The starting design was a nanobody modelled against an importin N-terminal domain-containing protein from Pezizomycotina.

Starting nanobody: DVQLQASGGGSVQAGGSLRLSCVASQNISGFFSLGWYRQVPGSQRERVALILLGRPEYAGSVEGRFTISRDNAKNSIYLQMNNLKPEDSAVYYCRAAHYDPYWGQGTQVTVSS

Target: MAANDIEITSINEVEQLVKRLYLPGTPWEIAGIQETLQRLQRSPDGWQLADTLLSRDDDKVRFFGALTFTVKLNSDW

The predicted pose of the binder on its target:
């Protein structure tokens, strides 16, 4: 079983995964989480993801929302 | 709360086609994920096809045979199922999630050999 096969299908799950990045983990676990989150950021509706995350009550989640706008600007320009 | 009504199930011979529909009680544009799961008795509900942040994704067992789509104006999600196999027999559930998931009641698909 792959260590990074977390299924992410809701905003609440994205938030949990973002918060997980701020906890200790192996380089492989952290890289897998980052890869998963980057795939979501680059999706066609990534702008909507970014907008939603910026409205949440957690600073780490809001920061990730802001980063998502940057990813989309670089990918969709 | 979002209510989802699935329809279009039925019985078909192997190799046949069916189209499932799911109508939501409210606007589905902007949902994080929209799609279909299926379950046979005694098994876990399994992912079939999702539109995940606008990108369609499929289980390997159905890729190439099933197509997911949506019509935001009709608040509807569709699953076109072609080249059906007996292994596709299950109750199919539509699912919509933004913060939390909402599930439809399901529609039975039975594929006879």
């Amino acid at each position: 079983m792959a260590a990074n096969d977390i299924e992410i299908t809701s905003i609440n799950e994205v938030e949990q995964l973002v918060k997980r990045l701020y906890l200790p983990g192996t380089p492989w676990e952290i890289a897998g989480i980052q890869e998963t989150l980057q795939r979501l950021q680059r999706s066609p509706d990534g702008w909507q993801l970014a907008d939603t995350l910026l409205s949440r009550d957690d600073d780490k989640v809001r920061f990730f929302g802001a980063l998502t706008f940057t990813v989309k600007l670089n990918s969709d320009w | 709360d979002v209510q989802l009504q699935a329809s279009g199930g039925g019985s078909v011979q192997a190799g046949g086609s069916l189209r499932l529909s799911c109508v939501a009680s409210q606007n589905i544009s902007g949902f994080f994920s929209l799609g279909w799961y299926r379950q046979v008795p005694g098994s876990q509900r399994e992912r079939v096809a999702l539109i995940l942040l606008g990108r369609p994704e499929y289980a390997g067992s159905v890729e190439g045979r099933f197509t997911i789509s949506r019509d935001n104006a009709k608040n509807s999600i569709y699953l076109q199922m072609n080249n059906l196999k007996p292994e596709d027999s299950a109750v199919y559930y539509c699912r919509a999630a933004h913060y939390d998931p909402y599930w439809g009641q399901g529609t039975q698909v039975t594929v006879s050999s």

Residues are numbered sequentially along each chain, without an antibody numbering scheme. All structures, and all judgments of stronger, weaker or unchanged binding, were computed rather than measured.

In CDR1, Phe32 lay against a largely hydrophobic target surface that included Ile8, Ile11, Val14 and Leu40. In CDR2, Leu52 and Leu53 also met target Leu40, and the loop's backbone hydrogen-bonded to target Ser43 and Asp45. In CDR3, Arg95 bonded to target Thr9, while His98 and Tyr99 rested against target Ile11 and Thr52. Salt bridges joined the binder's Arg47, Glu57 and Arg70 to the target's Glu7, Arg39 and Asp45, respectively.

The first step, Pro101 to Asp in CDR3, ranked worse than the start and was dropped. Neither residue made lasting contact with the target. The binder's Glu57 lost its salt bridge, but no direct contact explained the result.

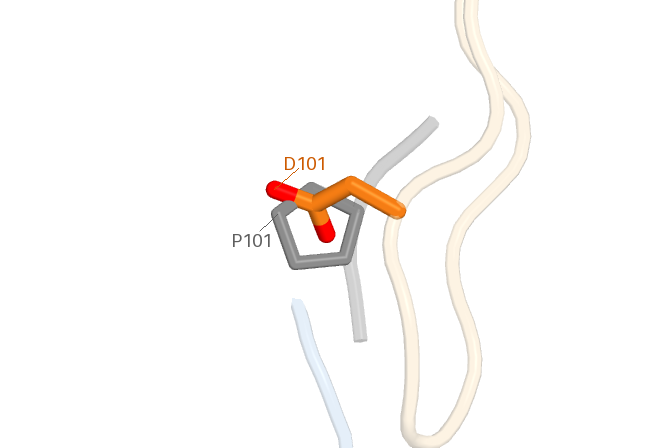
Pro101 to Asp, with no target residue near enough to draw; close-ups show old side chains in gray, new ones in orange and target residues in blue. These views use one predicted model apiece and draw its polar contacts as dashes; some don't hold up in repeat predictions, and the text doesn't count them.

Arg55 to Leu, in CDR2, increased predicted affinity and became the best design so far. Arginine had leaned on target Pro44, whereas leucine covered both Ser43 and Pro44, although the binder's Leu52 and Leu53 lost some contact. Removing a positive charge near target Arg39 may also have helped.

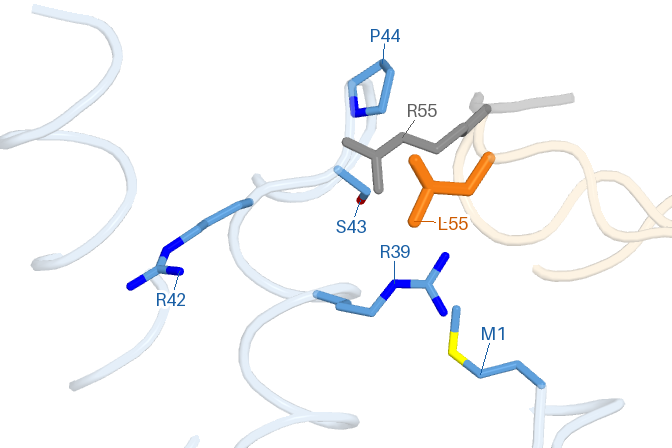
Arg55 to Leu, with target Arg39, Ser43 and Pro44.

Gly54 to Ala in CDR2, with Asp100 to Ile in CDR3, ranked far lower. The variant could not be placed reliably on the target. Gly54 had bonded through its backbone to target Asp45, while Asp100 had only grazed target Asn12. Glycine permits backbone angles that strain alanine, but neither mutation was tested alone.

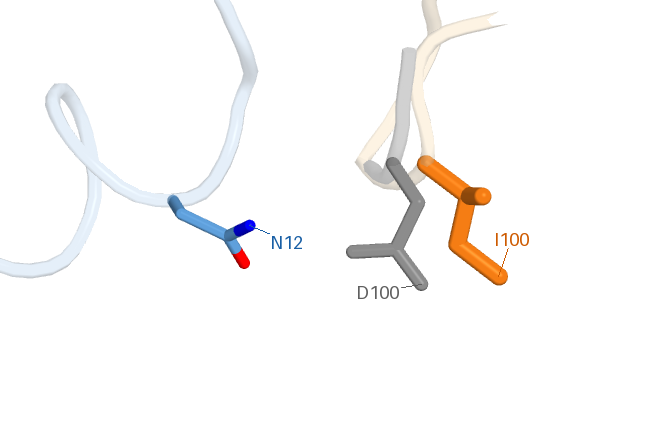
Asp100 to Ile near target Asn12, with the variant overlaid on the earlier pose.

Phe32 to Ile, in CDR1, ranked higher and was carried forward. Isoleucine kept target Ser10 and Ile11 but gave up Ile8, Thr9 and Val14. Meanwhile the binder's Ser33 settled against target Thr9, and its Leu52 against target Ile8 and Leu40. The smaller side chain may have let its neighbours fit more closely.

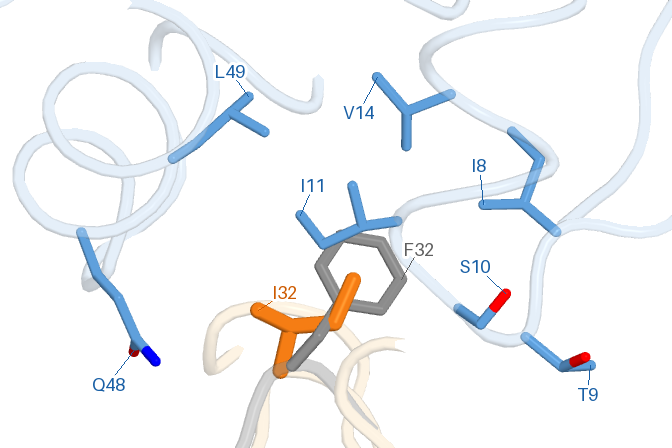
Phe32 to Ile, with target Ile8, Ser10, Ile11 and Val14.

Tyr99 to Asp, in CDR3, left predicted affinity about the same and was not adopted. Aspartate replaced tyrosine's packing and hydrogen bond at target Arg56 with a salt bridge, while the binder's His98 lost its packing against target Ile11. Gains and losses apparently balanced.

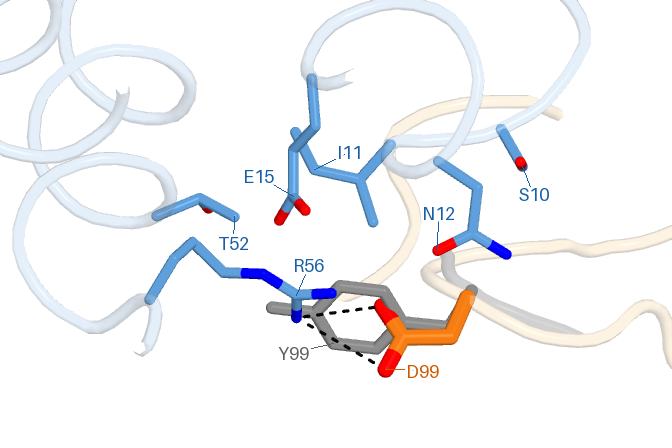
Tyr99 to Asp, with target Ile11, Asn12 and Arg56.

The next step paired Leu55 to Arg with Tyr99 to Asp, and the calculation disfavored it. Asp99 formed the same salt bridge, but Arg55 lay close to target Arg39, another positive charge. Since Asp99 alone had been neutral, the return to arginine was the likely cost.

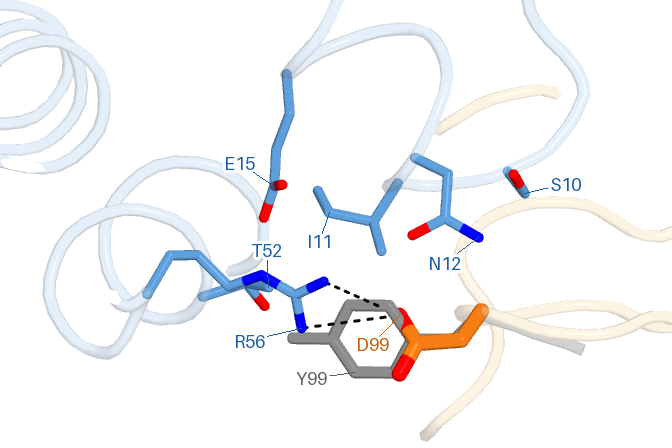
Tyr99 to Asp in the double mutant, with target Ser10, Asn12 and Arg56.

With Tyr99 to Phe, predicted affinity decreased sharply, and no dependable binding arrangement emerged. Phenylalanine lacks tyrosine's hydroxyl, the likely partner in the hydrogen bond to target Arg56. Together with the tolerance of aspartate, this suggested a need for a polar group there.

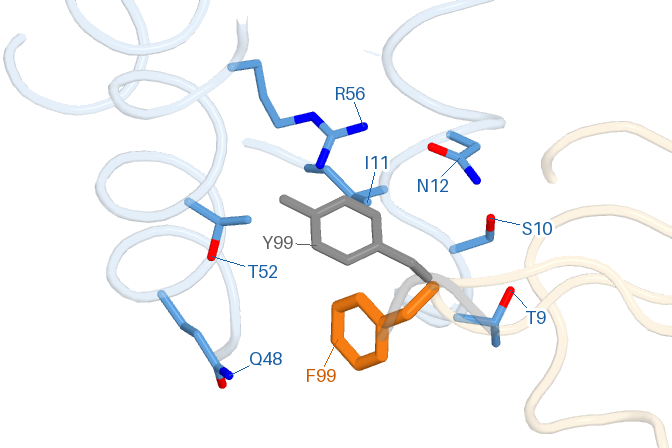
Tyr99 to Phe, with target Ile11, Thr52 and Arg56.

Glu57 to Lys, in CDR2, was predicted to destabilize the complex greatly. Glutamate had touched target Met1 and hydrogen-bonded to its backbone, whereas lysine found no consistent partner. A positive charge may be poorly suited beside the target's amino terminus and Arg39.

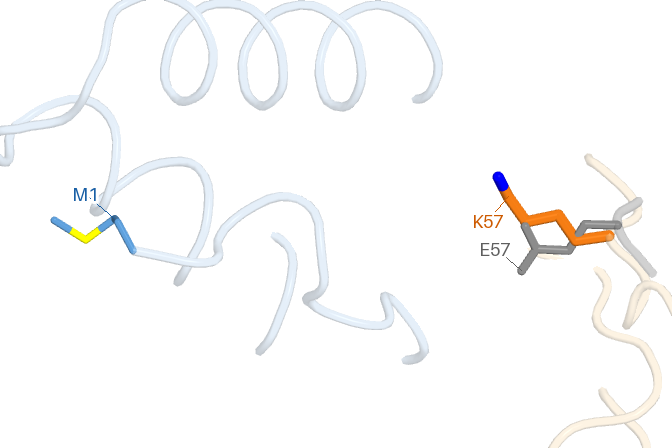
Glu57 to Lys, with target Met1.

Leu53 to Gly, also in CDR2, ranked far worse. The backbone bonds to target Ser43 and Asp45 survived, but packing against target Leu40, Asp45 and Leu49 vanished. Backbone bonding was apparently not enough without a side chain to cover this patch.

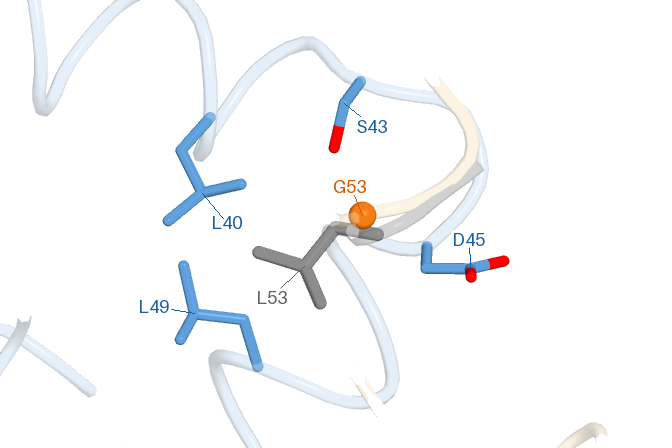
Leu53 to Gly, with target Leu40, Ser43, Asp45 and Leu49.

Phe31 to Leu, in CDR1, left the ranking essentially unchanged, so phenylalanine stayed. Both residues merely brushed target Gln48, as might be expected of a peripheral position.

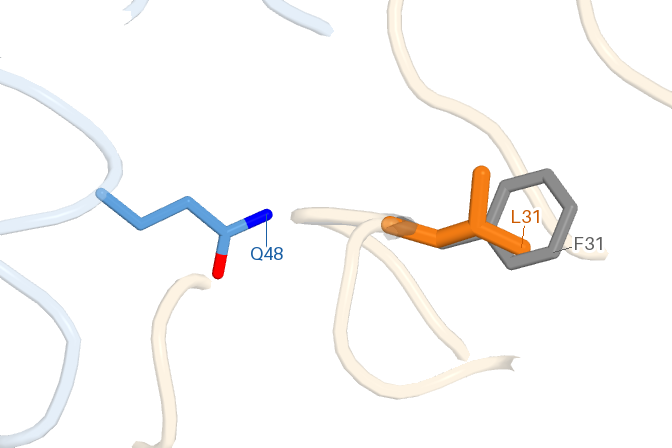
Phe31 to Leu, with target Gln48.

Arg95 to Thr, in CDR3, was strongly disfavored by the calculation. Arginine had hydrogen-bonded to both the backbone and side chain of target Thr9. Threonine, probably too short to reach, offered no lasting contact in return.

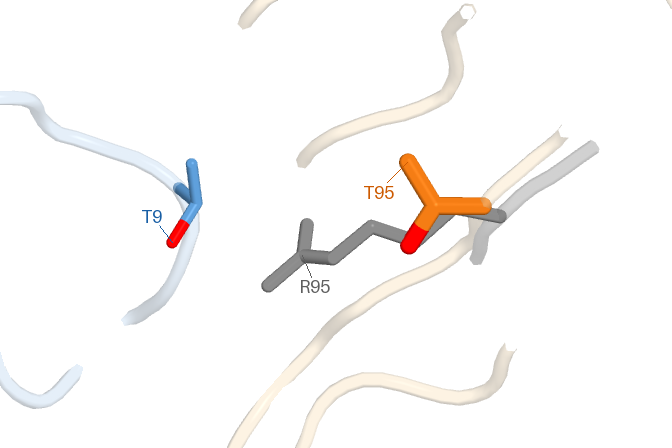
Arg95 to Thr, with target Thr9.

Gly30 to Arg in CDR1, together with Arg95 to Leu, was predicted to stabilize the complex and gave the new best design so far. Position 30 kept its backbone bond to target Gln48. Leu95 rested against target Thr9, while framework Arg47 gained hydrogen bonds to that threonine and the backbone of target Ile8. Leucine may have supplied packing as Arg47 took over the polar role, but neither mutation could be credited separately.

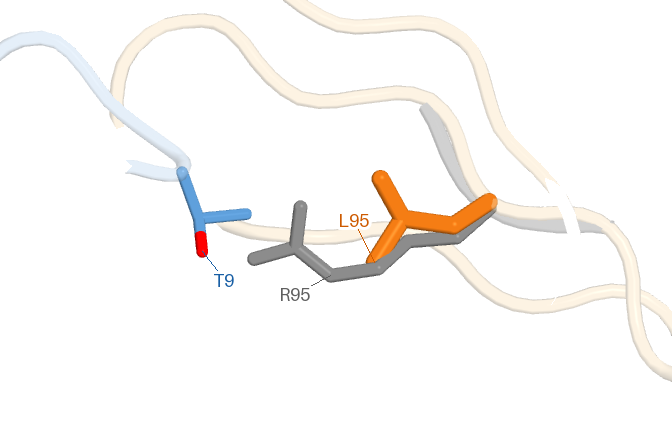
Arg95 to Leu, with target Thr9.

Phe31 to Pro with Leu53 to Phe ranked far below that design. Phe53 kept leucine's contacts and also reached target Ile11 and Val14, so a wider footprint was no guarantee of improvement. Pro31 still only skimmed target Gln48, to which the binder's Ser29 lost its backbone bond. Either crowding by the ring or a loop distorted by proline could have been responsible.

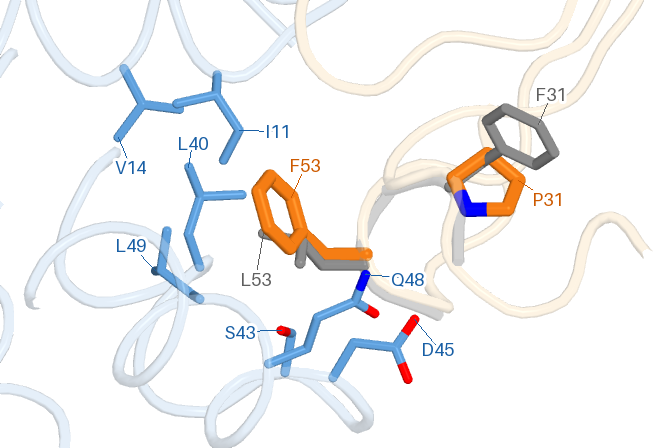
Leu53 to Phe and Phe31 to Pro, with target Ile11, Val14, Leu40 and Gln48.

Combining Leu53 to Val with Tyr99 to Arg brought a large decrease in predicted affinity. Valine retained leucine's partners. Arg99, however, lost tyrosine's backbone bonds and placed a positive charge near target Arg56, and neighbouring His98 also lost contacts. Repulsion was a plausible cause, though the shorter valine may have contributed.

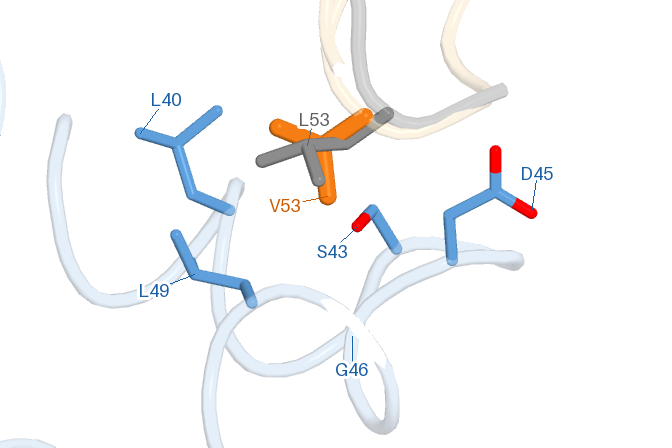
Leu53 to Val, with target Leu40, Ser43, Asp45 and Leu49.

Leu50 to Gly, in CDR2, ranked much lower. Leucine had scarcely reached target Ile8, yet without it the binder shifted, and its Arg47 lost the bonds to target Ile8 and Thr9. Leu50 probably supported the shape of the binding surface.

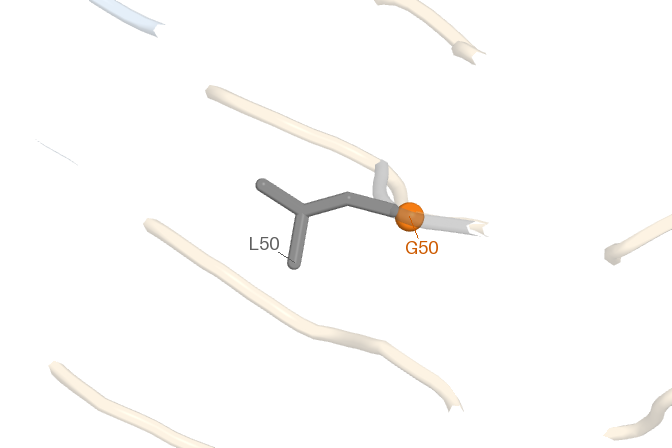
Leu50 to Gly, with the earlier binder overlaid on the new pose and no target residue near enough to draw.

His98 to Gln and Tyr99 to Ser, made together in CDR3, decreased predicted affinity. Glutamine preserved the hydrogen bonds to target Ile11 and Thr52 but no longer nestled against Ile11, and serine made only glancing contacts. Losing both rings likely left this surface less well covered.

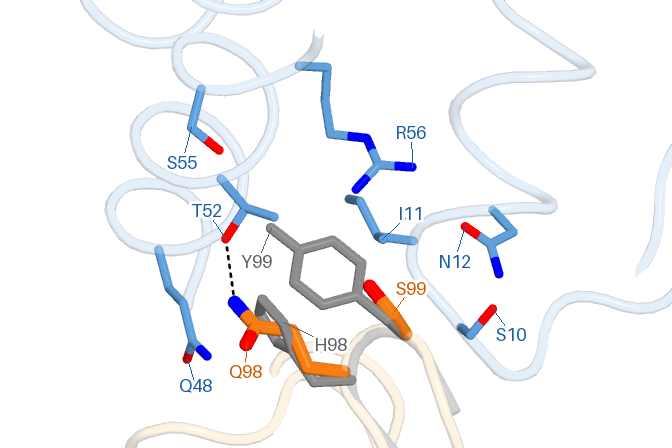
His98 to Gln and Tyr99 to Ser, with target Ile11, Asn12, Thr52 and Arg56.

Leu52 to Ile, in CDR2, ranked far worse. Leucine had fitted against target Met1, Ile8 and Leu40, while its isomer only grazed the latter two. The binder also lost its Arg47 salt bridge and Glu57's hold on target Met1. Branching closer to the backbone seemed to spoil the fit.

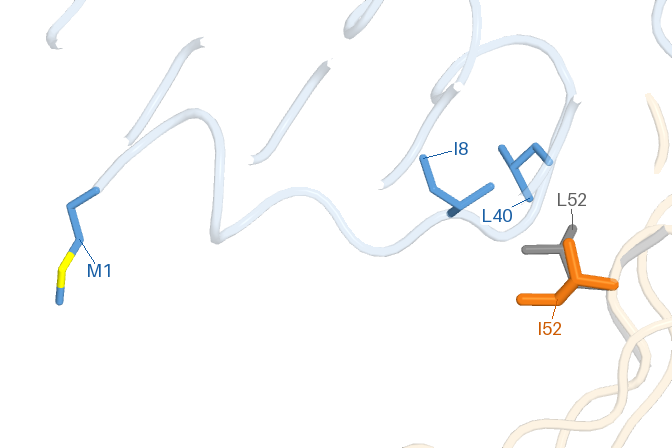
Leu52 to Ile, with target Met1, Ile8 and Leu40.

Ser29 to Ala in CDR1, with Leu55 to Ile, was heavily disfavored by the calculation. Ser29 had bonded through its backbone to target Gln48, and Leu55 had covered target Ser43 and Pro44. The variant's placement was too uncertain to show which change mattered.

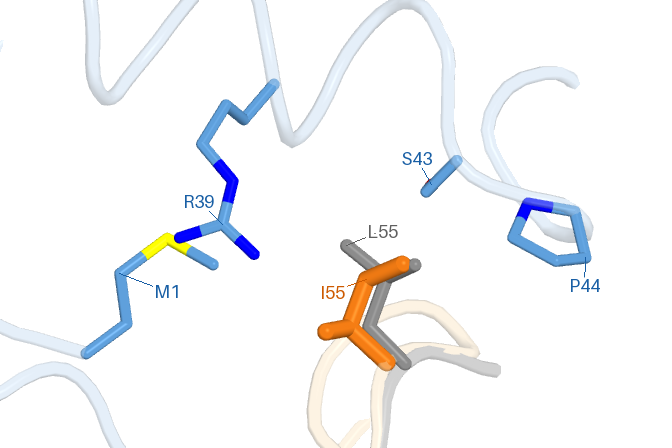
Leu55 to Ile, overlaid on the earlier pose, with target Arg39, Ser43 and Pro44.

For Arg30 to Asn with Tyr99 to Leu, predicted affinity decreased steeply. Asn30 lost the backbone bond to target Gln48. Leu99 kept its backbone bonds but no longer reached target Thr52, and the binder's Arg47 lost its bonds to target Ile8 and Thr9. Either mutation could have contributed.

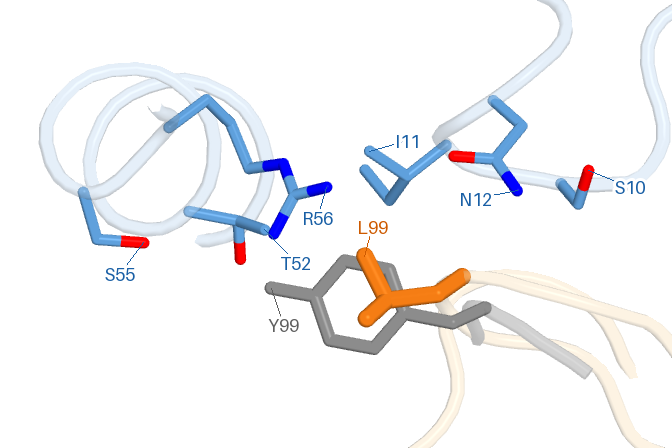
Tyr99 to Leu, with target Ile11, Asn12, Thr52 and Arg56.

The best design overall carried Gly30 to Arg, Phe32 to Ile, Arg55 to Leu and Arg95 to Leu. It ranked far above the start, and its interface was predicted with confidence.

Final nanobody: DVQLQASGGGSVQAGGSLRLSCVASQNISRFISLGWYRQVPGSQRERVALILLGLPEYAGSVEGRFTISRDNAKNSIYLQMNNLKPEDSAVYYCLAAHYDPYWGQGTQVTVSS

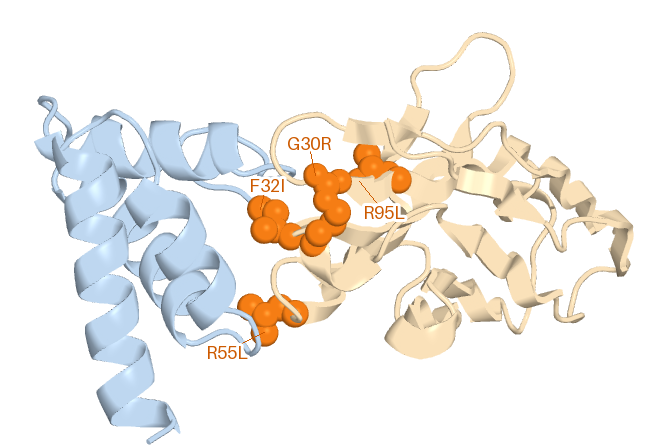
The whole final complex, with the target in pale blue, the binder in pale orange and side chains that differ from the start as orange spheres.

Against this target, the predictions favored closely fitted aliphatic side chains amid backbone hydrogen bonds. On the binder, that meant Ile32 against target Ser10 and Ile11, leucines at 52 and 53 around target Leu40, and Leu55 over target Ser43 and Pro44, with Leu50 in apparent support and Gly54 bonding to target Asp45. Position 95 fared best when it reached target Thr9, as arginine did, or as leucine did in the design that also carried Arg30. The binder's polar contacts came notably from Arg47, Glu57, His98 and Tyr99, with aspartate an equal alternative at 99 when tried alone.

The predictions argued against positive charge at binder positions 55 and 57, glycine at 50 or 53, isoleucine at 52, threonine at 95, phenylalanine at 99 and aspartate at 101. Paired mutations also cast doubt on extra bulk at 53 and on arginine facing target Arg56. Matching shape and charge appeared to matter more than touching more of the target.